# Substitutions in a nanobody against the toxin ParE2

A lone tyrosine stands out on the patch of ParE2 that concerns us here. This surface of the Mycobacterium tuberculosis toxin is mostly helical, with a strand and a short loop alongside, and it mixes hydrophobic side chains with acidic and other polar ones.

Target sequence: MTRRLRVHNGVEDDLFEAFSYYADAAPDQIDRLYNLFVDAVTKRIPQAPNAFAPLFKHYRHIYLRPFRYYVAYRTTDEAIDILAVRHGMENPNAVEAEISGRTFE

Starting nanobody: EVQLVESGGGLVQPGGSLRLSCAASGFVFLLYSMSWVRQAPGKGLEWVATISPNSRTIDYVDSVKGRFTISRDNAKKSLYLQMNSLRAEDTAVYYCAAGLDFDLRRSGNYDYRGQGTLVTVSS

The two are predicted to dock like this:
């Protein structure tokens, strides 16, 4: 029962926005954030897709501690969909609308 | 649209060198493990090398260890294969391939594969 891992193209833009935030304030942290993100998407989420907390509706999320960024994802019968990387302080209504609109069709 | 476009193949004498490149677009390159695979004339696909997204894990088939070097540039969305001390048995079409799991070293399990570039090693 191995689900296919899919990554929405919007995740790349999310990551570059997060990296840009640290480029002036803490540039040494960019590699750390990237490595946590890779580990979450390629190892932690696939190993235990139901282990991380609900975000809203059928979406879940994992924080990239110690950063305030999280990876938003969902699980279907066929796939694990990686949908977004967002900051925990963003407006929840706007984030929910954007995540809901990210599809693989 | 996902694209993987290989280049740098050609005719080279034994003992020579070539550098293959693969330009990627249409997917989140920085999350993918990248591989080179090759197909000699009349043969099946053979895995050559794999590099993890952050370049911290690299593996090669035994027959190319010490001669080939895989690398990637995530900013340029590019994958490379430096091939030194080339031998006649290295003659093949070389394909760039992508997967989210490093264990995609086996042929046929890649999410994406390019159209290939021909390397001919001949006197």
């Amino acid at each position: 029962m191995t689900r296919r891992l899919r990554v929405h193209n919007g995740v790349e833009d999310d990551l570059f926005e997060a990296f840009s935030y640290y480029a002036d304030a803490a540039p040494d942290q960019i590699d750390r954030l990237y490595n946590l993100f890779v580990d979450a998407v390629t190892k932690r989420i696939p190993q235990a897709p139901n282990a991380f907390a609900p975000l809203f509706k059928h979406y879940r999320h994992i924080y990239l501690r110690p950063f305030r960024y999280y990876v938003a994802y969902r699980t279907t019968d066929e796939a694990i969909d990686i949908l977004a990387v967002r900051h925990g302080m963003e407006n929840p209504n706007a984030v929910e609308a954007e995540i809901s609109g990210r599809t693989f069709e | 649209e996902v694209q993987l476009v290989e280049s740098g193949g050609g005719l080279v004498q034994p003992g020579g060198s070539l550098r293959l490149s693969c330009a990627a677009s249409g997917f989140v390159f920085l999350l993918y493990s990248m591989s080179w695979v090759r197909q000699a004339p009349g043969k099946g696909l053979e895995w050559v090398a794999t590099i993890s997204p952050n370049s911290r894990t690299i593996d090669y088939v035994d027959s190319v260890k010490g001669r080939f070097t895989i690398s990637r540039d995530n900013a340029k969305k590019s994958l490379y294969l430096q091939m030194n001390s080339l031998r006649a048995e290295d003659t093949a079409v070389y394909y760039c391939a992508a997967g989210l799991d490093f264990d995609l070293r086996r042929s046929g399990n890649y999410d994406y594969r390019g159209q290939g570039t021909l390397v001919t090693v001949s006197s």

Nothing here is measured in a lab: the structures are computed, and each effect is judged from the predicted interface. Numbering runs sequentially along each chain, with no antibody scheme. Each mutant is made from the working design, the best so far, and compared with it. We begin with the starting nanobody, which cannot be placed on the target with confidence.

## F29Y+P53G+D101L

With F29Y+P53G+D101L, one substitution in each CDR, predicted affinity falls. CDR1 gains a hydroxyl, CDR2 trades a rigid proline for glycine, and CDR3 swaps an acid for a hydrophobic side chain. Neither design has a reliable pose, so contacts cannot tell us which change does the harm.

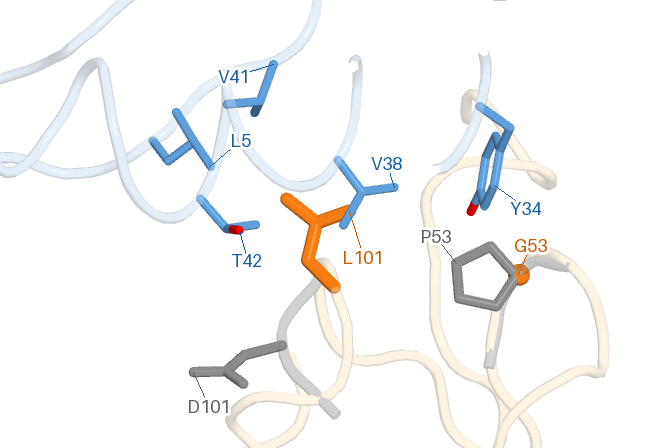
D101L and P53G with target L5, Y34, V38, V41 and T42, the old binder laid onto the new pose, with old side chains gray, new ones orange and target residues blue. Dashes in these pictures mark polar contacts in a single prediction; the text goes by what most predictions agree on, which may be fewer bonds.

## V28R+N54S+R56H

V28R+N54S+R56H leaves predicted affinity about where it was. An arginine appears in CDR1 as another leaves CDR2, and position 54 gets a shorter polar side chain. The placement remains uncertain, and we stay with the starting sequence.

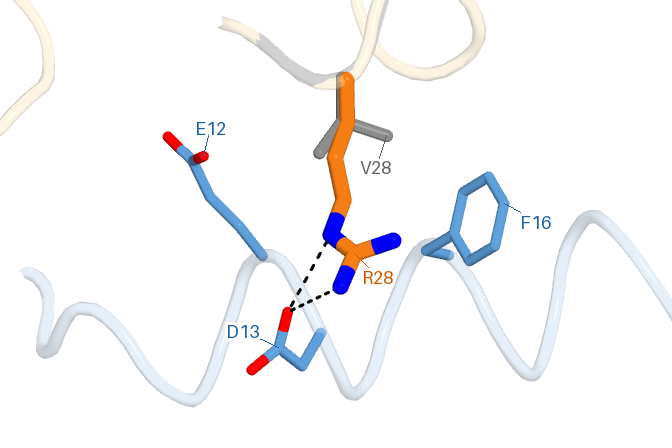
V28R with target E12, D13 and F16, the old binder laid onto the new pose.

## V28Q

On its own, V28Q makes no appreciable difference to predicted affinity. Glutamine offers more reach than valine, and an amide that can donate and accept hydrogen bonds, but the nanobody still finds no convincing position. The substitution is not kept.

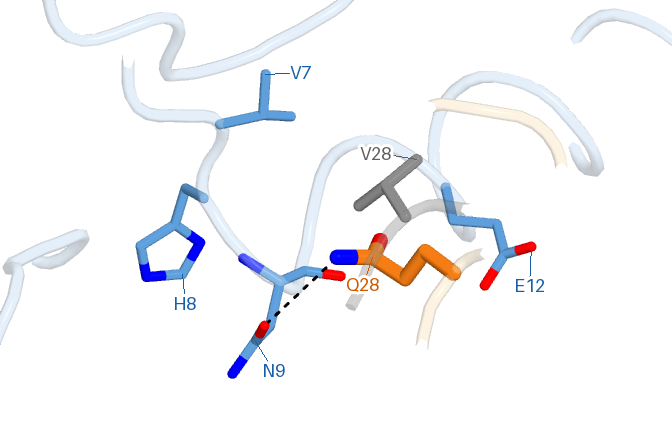
V28Q with target V7, H8, N9 and E12.

## F27Y+L31F+R56Q

Predicted affinity falls with F27Y+L31F+R56Q. Two CDR1 side chains grow and CDR2 loses a positive charge. Without a trustworthy complex before or after, the loss has no structural explanation.

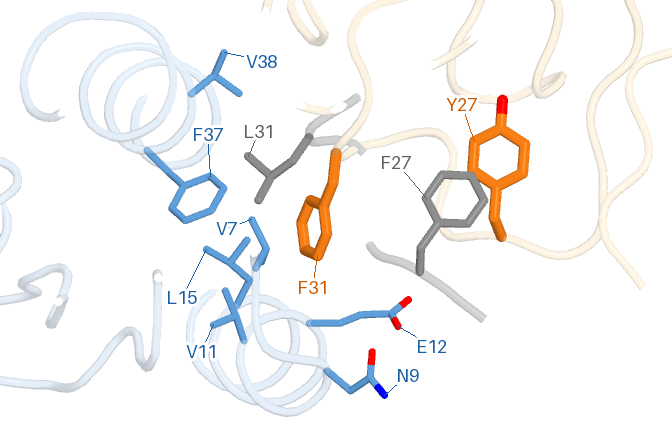
L31F and F27Y with target residues including V7, V11, L15 and F37.

## P53F+N54H+R56S

P53F+N54H+R56S, all in CDR2, lowers predicted affinity. The loop takes on two aromatic rings and gives up its proline and arginine. Again the pose is too uncertain to interpret, and the starting nanobody remains the working design.

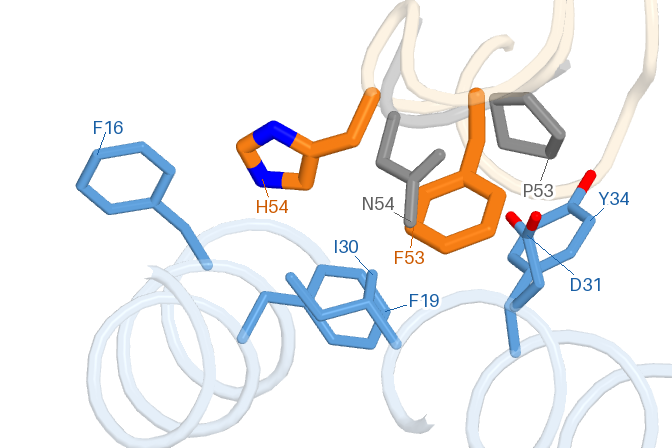
P53F and N54H with target F16, F19, I30, D31 and Y34, the old binder laid onto the new pose.

## P53G+D101L+F102G

With P53G+D101L+F102G, predicted affinity rises, and this mutant becomes the working design. We now have a pose to read. The binder's L101 rests against target L5, a hydrophobic partner better suited to leucine than to aspartate, while G53 only grazes target Y34 and G102 just brushes target T42.

The glycines may help by removing bulk or freeing the loops to bend. The first mutant also carries P53G+D101L, so that pair does not guarantee a gain, but the difference could lie in adding F102G, omitting F29Y, or both.

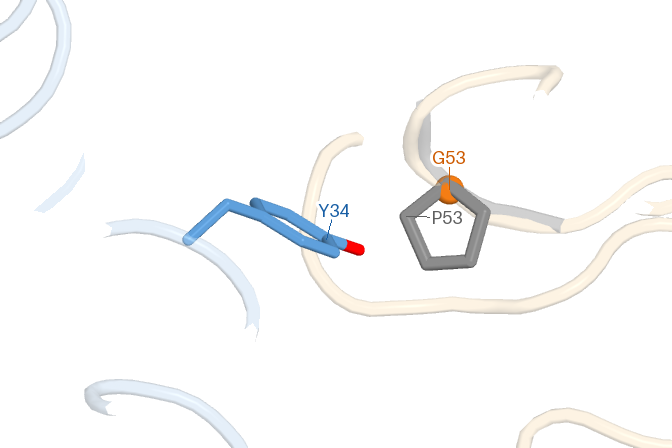
P53G with target Y34, the old binder laid onto the new pose.

## V28T

V28T brings predicted affinity down. In the working design, V28 lies against target V7 and E12, whereas with threonine the pose becomes unreliable. The two side chains are nearly the same shape, so perhaps the hydroxyl costs some nonpolar contact without reaching a hydrogen-bond partner.

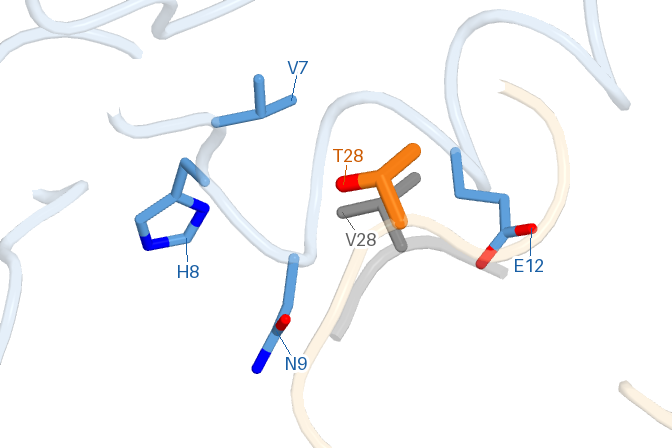
V28T with target V7, H8, N9 and E12.

## V28Q+R56T+S107P

Predicted affinity rises with V28Q+R56T+S107P, and all three are carried forward. Where valine simply leans on target V7 and E12, Q28 hydrogen-bonds to the backbone of V7, H8 and E12 and lies against N9 and E12. T56 stays in contact with target D31 but gives up the arginine's salt bridge. Position 107 makes no persistent contact either way. Elsewhere, the backbone of binder F29 gains a hydrogen bond to target E12, and L101 leaves target L5.

The glutamine is the tempting explanation, although this mutant does not isolate it. V28Q is neutral in the starting nanobody, so any benefit seems to depend on other substitutions.

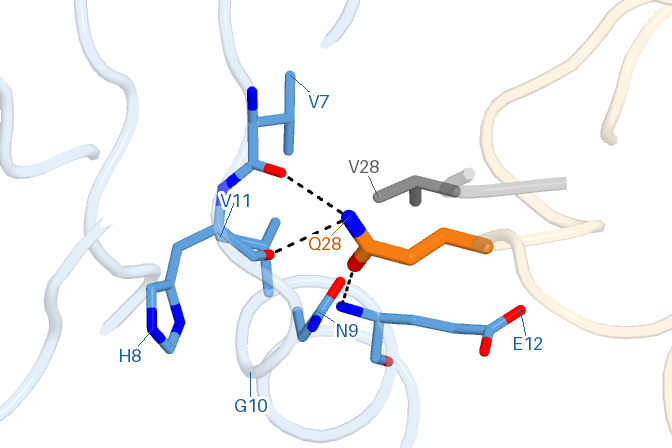
V28Q with the target stretch from V7 to E12.

## G53I

G53I sends predicted affinity sharply down. Glycine makes only glancing contact with target Y34, yet isoleucine in its place leaves no credible pose. A branched side chain may not fit so close to the helix, or CDR2 may need backbone angles that glycine adopts most easily. A residue can matter greatly while touching very little.

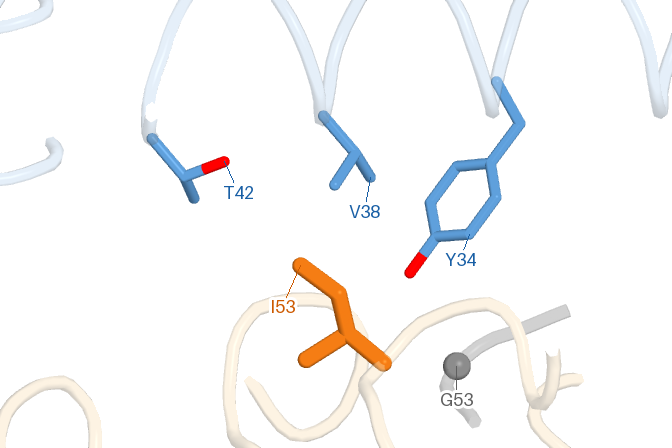
G53I with target Y34, V38 and T42.

## Q28V+G53P+L100M

Predicted affinity falls steeply with Q28V+G53P+L100M, and the nanobody loses its defined placement. Valine cannot make Q28's side-chain hydrogen bonds to the target backbone, proline stiffens the loop near target Y34, and methionine replaces a leucine seated on target L5 and V7. Any of these could contribute.

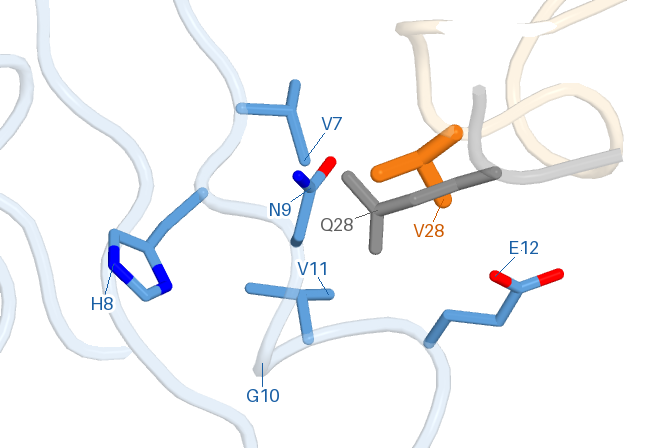
Q28V with the target stretch from V7 to E12.

## L100I

Predicted affinity holds about steady with L100I. Leucine touches both L5 and V7 on the target strand, while isoleucine keeps only V7. The binder's CDR1 contacts change too: L31 picks up target V11 and E12, but Q28 loses its hydrogen bond to V7, F29 its bond to E12, and L30 its contact with L15. The strand apparently tolerates either aliphatic isomer, and the working design keeps leucine.

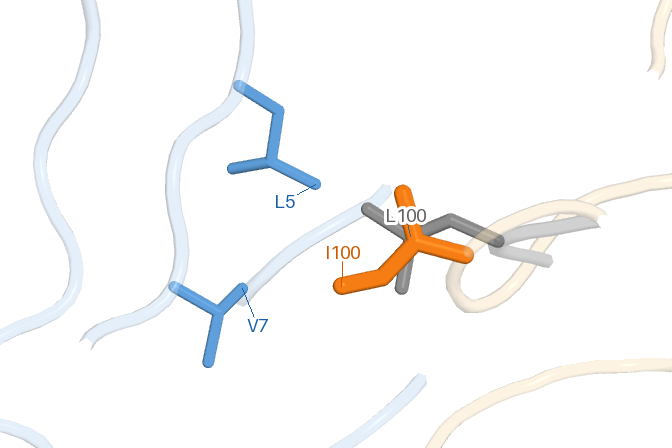
L100I with target L5 and V7.

## Q28T+L30N+T56Y

Q28T+L30N+T56Y produces a large fall in predicted affinity, and no dependable pose survives. Binder L30 has much to lose: it nestles among target E12, L15, F16 and Y34, with its backbone hydrogen-bonded to E12 and Y34. Asparagine is probably a poor match for that largely hydrophobic setting. However, threonine also removes the Q28 amide and tyrosine adds bulk where T56 meets target D31, so we cannot blame L30N alone.

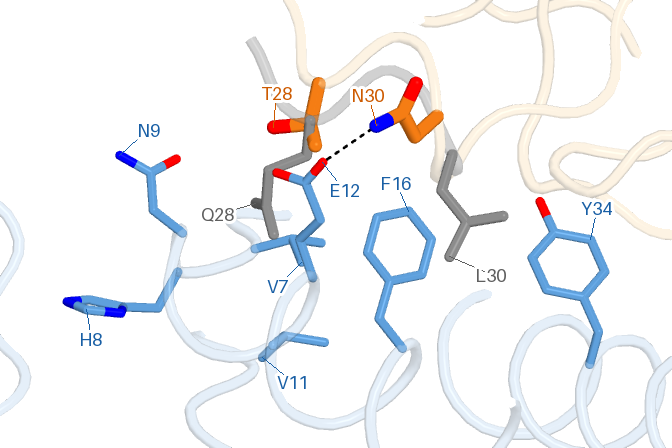
L30N and Q28T with target residues including H8, E12, F16 and Y34.

## F29Y

F29Y raises predicted affinity and joins the working design. Either residue hydrogen-bonds to target E12 through its backbone, the added hydroxyl has no evident target partner, and binder L31 loses contact with target F37. The contacts therefore do not explain the gain. The same substitution is part of the unsuccessful first mutant, a reminder that a combination says little about each of its members.

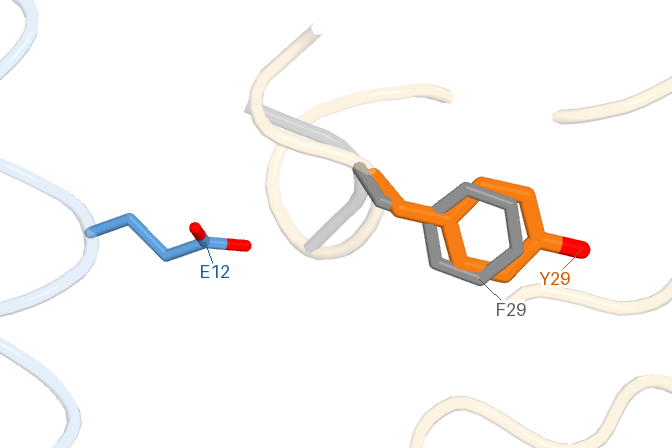
F29Y with target E12.

## G53L+L101Y+L104K

With G53L+L101Y+L104K, predicted affinity drops a long way and the pose is no longer reliable. In the working design, L101 now sits against target V41 and T42, where tyrosine may be too large, and L104 has no lasting target contact. Given the G53I result, replacing the glycine near target Y34 could account for much of the loss.

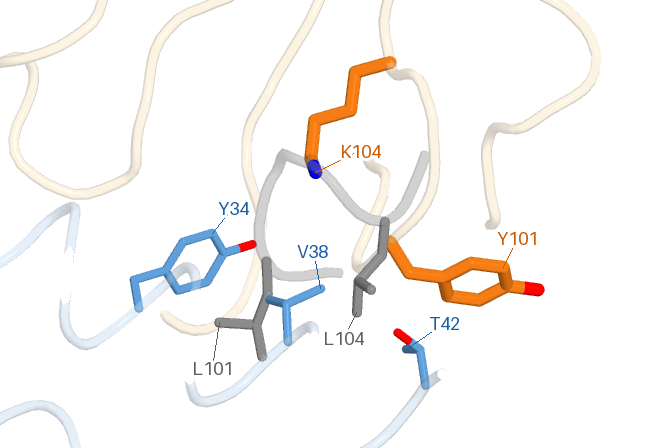
L101Y and L104K with target Y34, V38 and T42, the old binder laid onto the new pose.

## Q28N+L31D+G53V

Predicted affinity falls heavily with Q28N+L31D+G53V, leaving the placement in doubt. Asparagine shortens the reach of the amide that bonds to the backbone of target H8 and E12. Aspartate puts a charge where L31 meets target V7, and valine brings branching to position 53. Each is a plausible liability, but their effects cannot be separated.

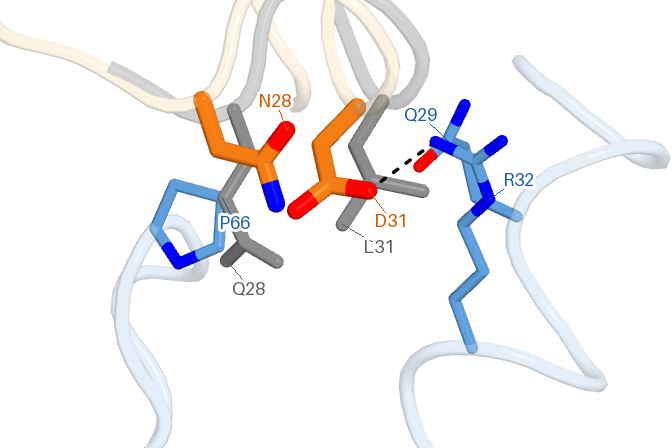
L31D and Q28N with target Q29, R32 and P66, the old binder laid onto the new pose.

## N109E

N109E lifts predicted affinity and is kept. Neither asparagine nor glutamate at this CDR3 position touches the target consistently. An effect on loop shape or overall charge is possible, but the contacts offer no explanation.

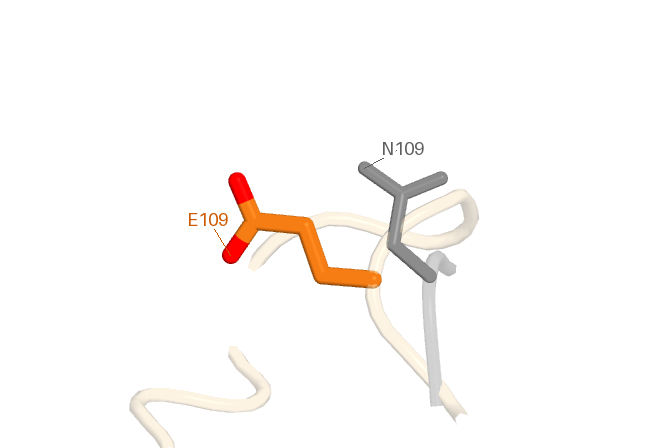
N109E, with no target residue close enough to be drawn.

## The final design: V28Q+F29Y+P53G+R56T+D101L+F102G+S107P+N109E

This last working design is the best overall. Its predicted affinity is far above that of the starting nanobody, though confidence in the modelled interface is only moderate.

Final sequence: EVQLVESGGGLVQPGGSLRLSCAASGFQYLLYSMSWVRQAPGKGLEWVATISGNSTTIDYVDSVKGRFTISRDNAKKSLYLQMNSLRAEDTAVYYCAAGLLGDLRRPGEYDYRGQGTLVTVSS

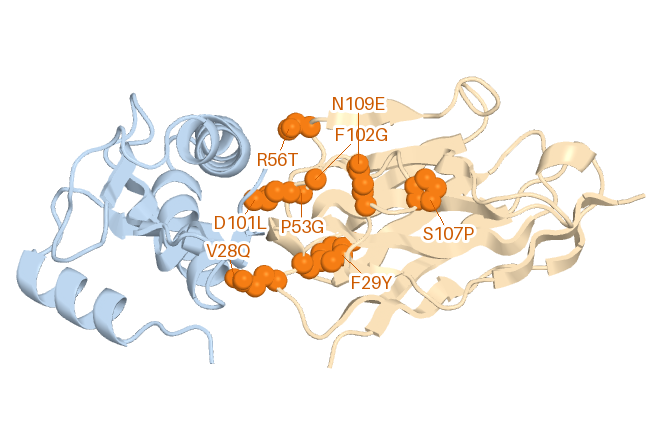
The whole final complex, with the target pale blue, the binder pale orange and the side chains that differ from the start as orange spheres.

## What ParE2 wants from a binder

The predictions favor an interface centred on CDR1. At binder position 28 they favor glutamine, whose amide reaches the backbone of target H8 and E12, and at 29 tyrosine over phenylalanine once the pose is established. Leucines at 30 and 31 cover hydrophobic surface, the first on target L15, F16 and Y34 and the second on V7 and V11. The loop's own backbone bonds to E12 and Y34.

In CDR2 the favored arrangement is glycine at 53 with modest polar neighbours: N54 hydrogen-bonds to target D31 and N35, and T56 rests on D31 without a salt bridge. CDR3 supplies aliphatic side chains, with leucine or isoleucine at 100 against the target strand and leucine at 101 against V41 and T42. Glutamate is favored at 109 for reasons unclear, while G102 and P107 are never tested alone.

The clearest things to avoid are isoleucine at 53 and threonine at 28, each of which lowers predicted affinity by itself. On the weaker evidence of combined substitutions, the predictions also disfavor other bulky or rigid residues at 53, a shorter amide at 28, polar or charged side chains at 30 and 31, and tyrosine at 56 or 101.